Biochemist: A phenylalanine near the target's N-terminus has several binder side chains gathered around it. What are these two proteins?

Target, dimethylmenaquinone methyltransferase: MTFQECAEIKEILLAKREELANRLERIKDNLIGGHSADSQEQAQELENAEVMDALGNETRLELSHIAQALQKIKDDTYGICVTCDEKIPVARLKAYPFAERCIRCATAEETKSAR

Starting design, an 89-residue minibinder: SPEERERAAAREAMEQLLERMRTPVMARARERLSPETRRVYDRLASLGERGIPLDDRAQRLAMNFLLRVMDEPVPPADLDELGRALAAV

Structural biologist: They are a pair that meets mainly through helices. That ring is the target's Phe3, and the site continues past Ala7 to Lys10, Glu11 and Leu14, with Lys74 alongside. All structures and outcomes here come from computation, not from an assay.

Biochemist: Call the best design so far the template. What does Gln16Arg do in the binder's first helix?

Structural biologist: It scores below the template. Gln16 rests against the target's Gln4 and shares a backbone hydrogen bond with it. With arginine, the binder cannot be placed reliably, so any new contacts are unknown.

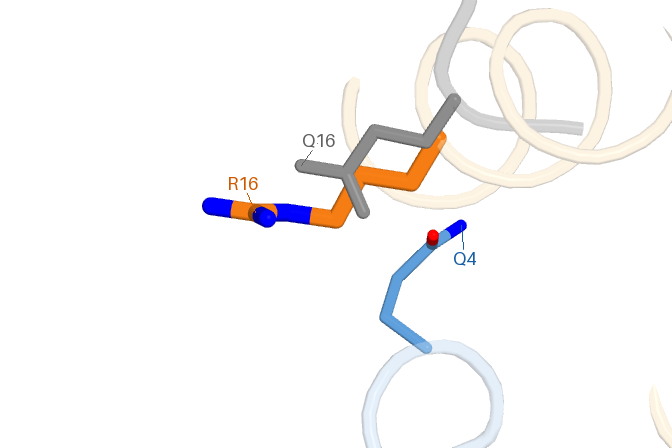
Gln16Arg beside target Gln4, with the old side chain gray, the new one orange and the target blue. Each close-up shows one of several predicted models, with close polar atoms joined by dashes; the text goes by what most predictions agree on, which may be fewer bonds.

Biochemist: And Asp71Trp, in the loop after helix 4?

Structural biologist: The calculation strongly disfavors it. Asp71 forms a salt bridge with target Lys10 and touches Leu14. Tryptophan removes the charge and adds bulk, either of which may explain why no dependable binding mode emerges.

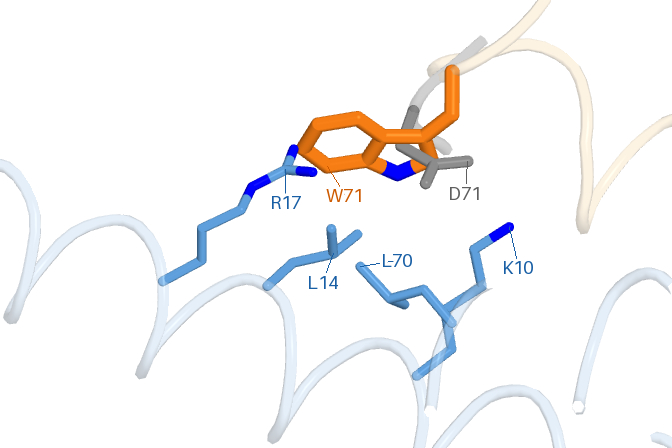
Asp71Trp laid onto the template's pose, near target Lys10, Leu14, Arg17 and Leu70.

Biochemist: How does Leu66Ile fare, in helix 4?

Structural biologist: It scores far below the template. Leu66 lies against target Phe3, whereas the isoleucine design has no clear placement. Branching nearer the backbone may spoil the fit to the ring, or suit the helix less.

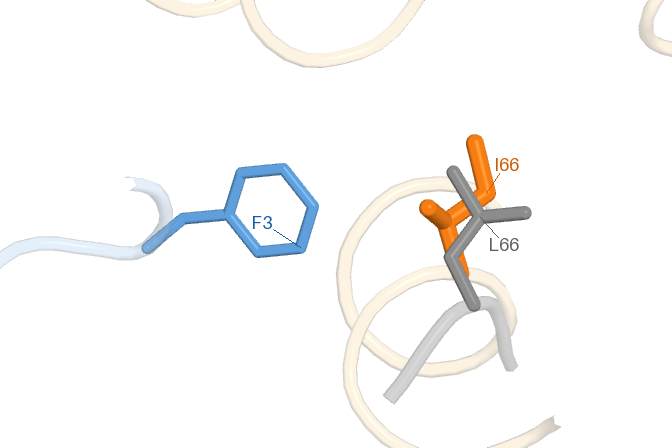
Leu66Ile superimposed on the template's pose, beside target Phe3.

Biochemist: What about Gln16Phe?

Structural biologist: It underperforms badly in silico. The docking becomes uncertain, perhaps because an aromatic ring is a poor replacement for glutamine beside the target's polar Gln4.

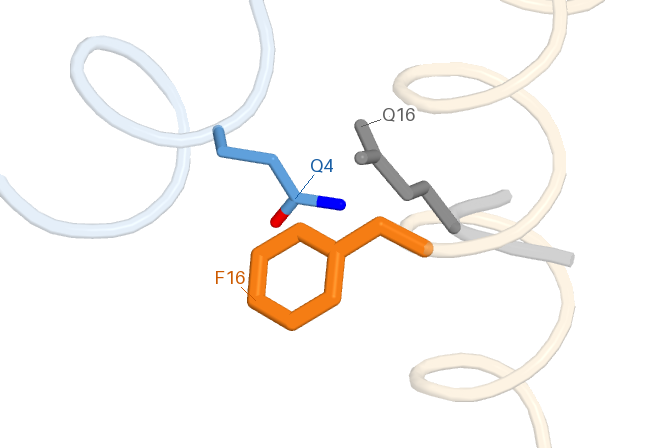
Gln16Phe overlaid on the template's pose, next to target Gln4.

Biochemist: Suppose two swaps come together, Leu67Pro/Asp71Tyr?

Structural biologist: That design is disfavored. Leu67 nestles against target Phe3, Cys6 and Ala7, with a backbone hydrogen bond to Lys10. Proline probably distorts helix 4, and tyrosine cannot keep Asp71's salt bridge. The resulting complex is uncertain, and neither swap can be blamed alone.

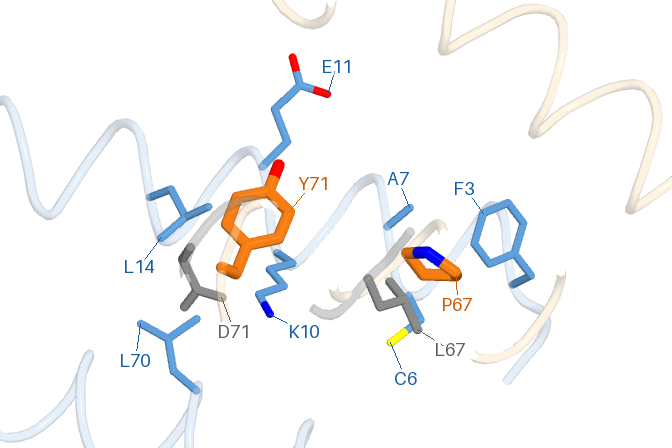
Leu67Pro/Asp71Tyr laid onto the template's pose, with target residues including Phe3, Cys6, Ala7, Lys10 and Leu14.

Biochemist: What happens with Val25Asn, in helix 2?

Structural biologist: It is expected to reduce affinity sharply. Val25 leans on target Glu11. Asparagine could hydrogen-bond to a carboxylate in principle, but no convincing arrangement appears, so its size or geometry may not suit this spot.

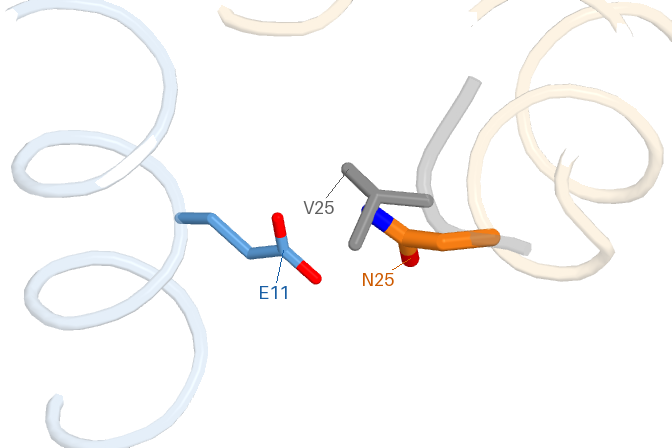
Val25Asn superimposed on the template's pose, beside target Glu11.

Biochemist: And Arg20Trp, in helix 1?

Structural biologist: That scores far below this template. Arg20 lies across target Phe3 and Ala7, hydrogen-bonds to Gln4 and forms a salt bridge with Glu11. Losing those polar links may be why the prediction fails to settle.

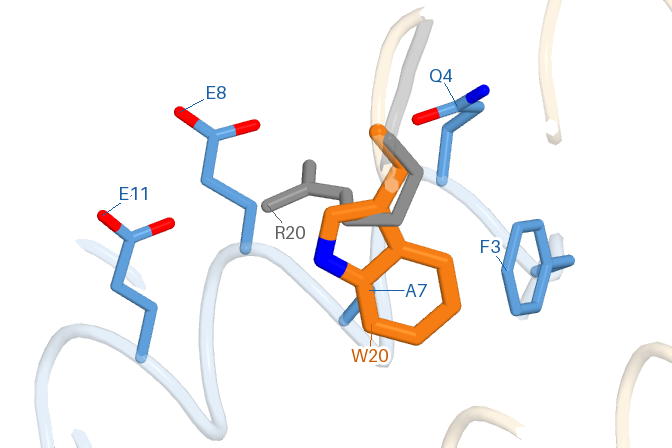
Arg20Trp overlaid on the template's pose, among target Phe3, Gln4, Ala7, Glu8 and Glu11.

Biochemist: What does Asn64Arg do in helix 4?

Structural biologist: It outperforms the template in silico and is carried forward. Neither side chain touches the target consistently, and binder Asp71 even loses its packing against target Lys10, while keeping the salt bridge. The contacts don't explain the gain.

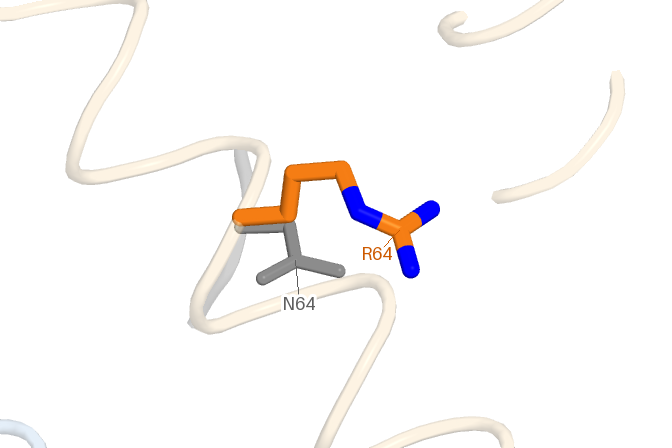
Asn64Arg, with no target residue close enough to be drawn.

Biochemist: And next door, Met63Glu?

Structural biologist: The calculation favors it, so it joins Arg64 in the template. Methionine and glutamate both sit against target Phe3, the latter presumably through its methylene groups. With no new contact, the reason for the improvement is unclear.

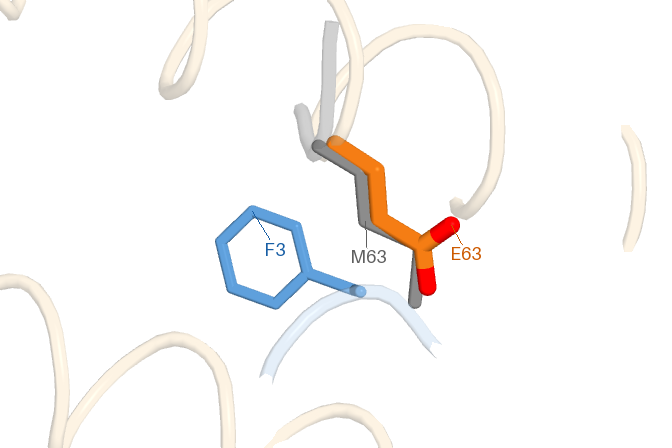
Met63Glu beside target Phe3.

Biochemist: How about Val25Ser/Leu33Met?

Structural biologist: This design scores above the template, and both swaps are kept. Where valine only touches target Glu11, Ser25 hydrogen-bonds to it; a compact hydroxyl may fit where asparagine's amide does not. Binder position 33, in a loop, has no lasting contact either way. Serine offers a plausible explanation, but its effect is not isolated.

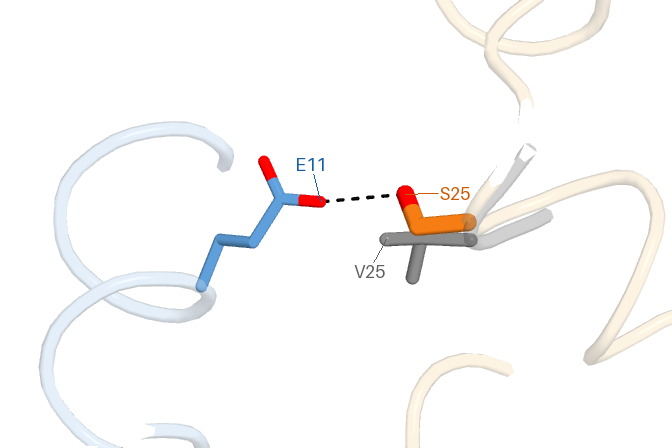
Val25Ser beside target Glu11.

Biochemist: What comes of Glu19Asp, in helix 1?

Structural biologist: It scores level with the template, which keeps Glu19. Both acids merely graze target Gln4, so shortening the side chain probably costs little.

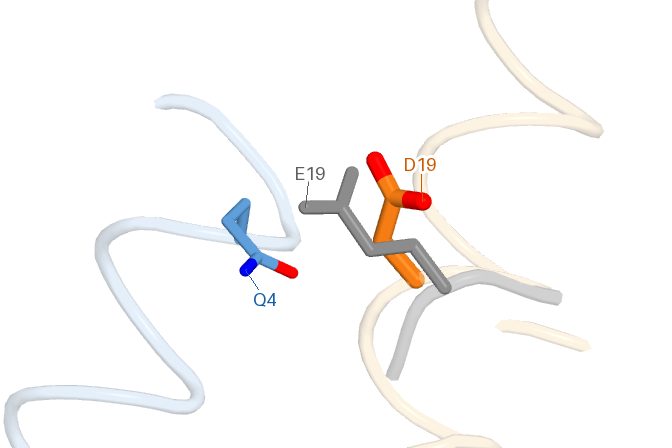
Glu19Asp near target Gln4.

Biochemist: And Leu67Tyr/Glu72Gln?

Structural biologist: The pair is heavily disfavored. Tyrosine may be too large for leucine's place against target Phe3, Cys6 and Ala7, while glutamine lacks the charge for Glu72's salt bridge to target Lys74. There is no trustworthy pose, and either swap could be responsible.

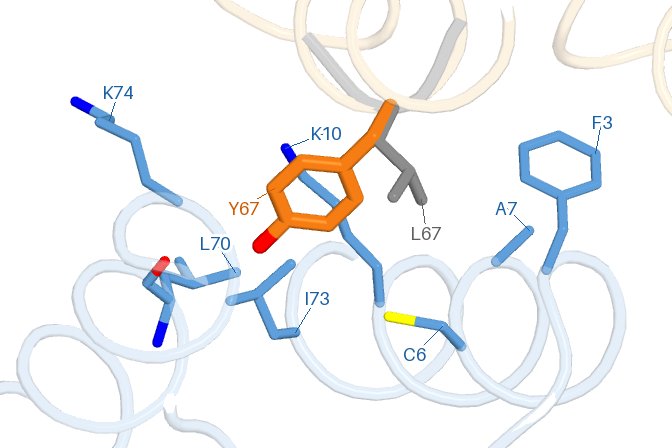
Leu67Tyr laid onto the template's pose, with target residues including Phe3, Cys6, Ala7, Lys10 and Lys74.

Biochemist: How does Asp71Glu compare?

Structural biologist: It underperforms by a wide margin in silico. Glutamate keeps the salt bridge to target Lys10 and the contact with Leu14, and adds packing against Lys10 and a bridge to Arg17. However, binder Met70 loses touch with Leu14. The longer side chain may shift the loop, sacrificing hydrophobic packing that matters more than the extra charge pair.

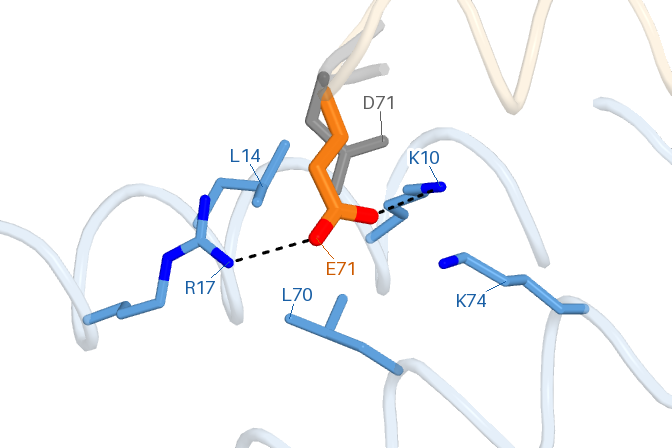
Asp71Glu among target Lys10, Leu14, Arg17, Leu70 and Lys74.

Biochemist: What about Arg20Lys?

Structural biologist: Predicted affinity is about the same, and the template retains arginine. Lysine likewise lies along target Phe3 and Ala7 and pairs with Glu11, as suits a hydrocarbon stem with a positive tip.

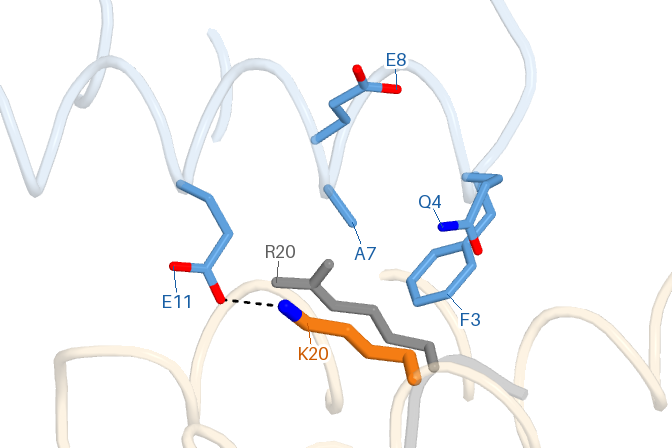
Arg20Lys among target Phe3, Gln4, Ala7, Glu8 and Glu11.

Biochemist: And Asp71Ser?

Structural biologist: A large loss of affinity is expected. Serine cannot reproduce the salt bridge to target Lys10 and may fall short of Leu14, though the binder's position is now unclear. Taken with the other swaps here, this suggests that both aspartate's charge and its length matter.

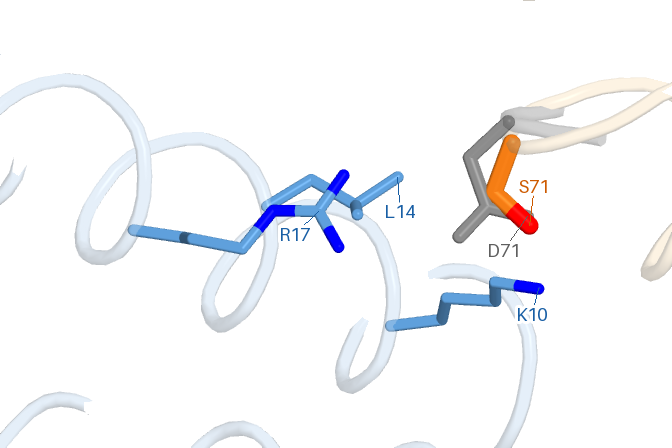
Asp71Ser superimposed on the template's pose, near target Lys10, Leu14 and Arg17.

Biochemist: What does Arg20Trp do on the current template?

Structural biologist: Here it roughly ties, so arginine stays. Tryptophan gives up the salt bridge but spreads over target Phe3, Ala7, Glu8 and Glu11. The swaps adopted since its earlier showing may steady the interface enough for packing to replace charge pairing. An outcome can depend on the rest of the binder.

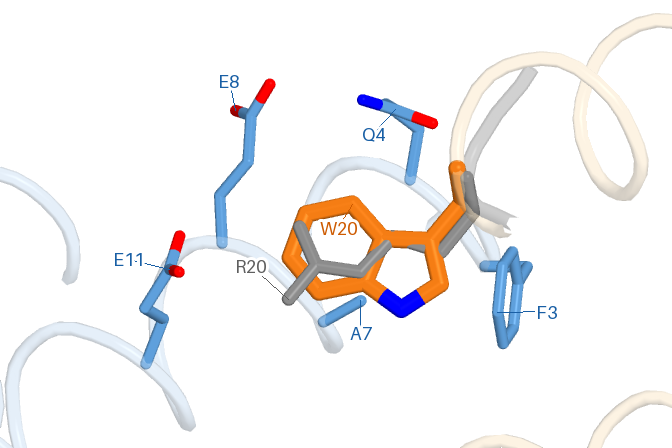
Arg20Trp among target Phe3, Gln4, Ala7, Glu8 and Glu11.

Biochemist: Which design ranks highest overall?

Structural biologist: The one carrying Val25Ser/Leu33Met/Met63Glu/Asn64Arg. It scores far above the start, and its interface is predicted with confidence.

Its sequence: SPEERERAAAREAMEQLLERMRTPSMARARERMSPETRRVYDRLASLGERGIPLDDRAQRLAERFLLRVMDEPVPPADLDELGRALAAV

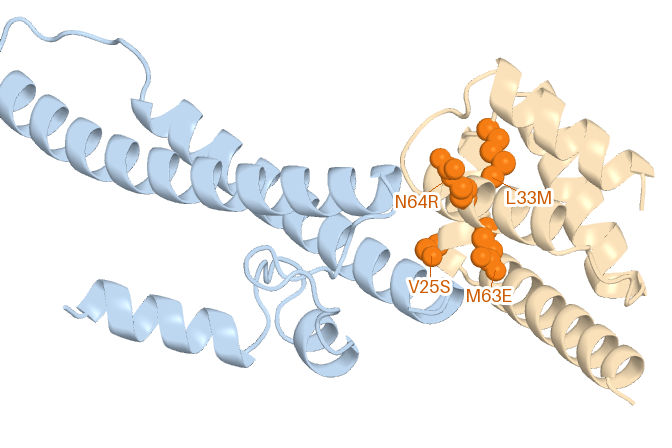
The whole final complex, with the target pale blue, the binder pale orange and the side chains that differ from the start as orange spheres.

Biochemist: So what does this target want from a binder?

Structural biologist: The predictions favor close packing around target Phe3, supplied by binder Leu17, Arg20, Glu63, Leu66 and Leu67, with Met70 extending the cover to target Leu14. Around that core they favor matched polar partners: Arg20 and Ser25 for target Glu11, Asp71 for target Lys10, and Glu72 for target Lys74, which binder Arg68 also touches. Arg64 is favored without an evident contact, and Met33 is only assessed together with Ser25.

In the best design, position 20 also accepts lysine or tryptophan, and position 19 either acid. Position 71 is stricter: every replacement tried is disfavored, even glutamate. On the starting design, the calculations argue against isoleucine at 66, asparagine at 25, and arginine or phenylalanine at 16. Proline and tyrosine at 67 also look best avoided, though that evidence comes only from paired swaps.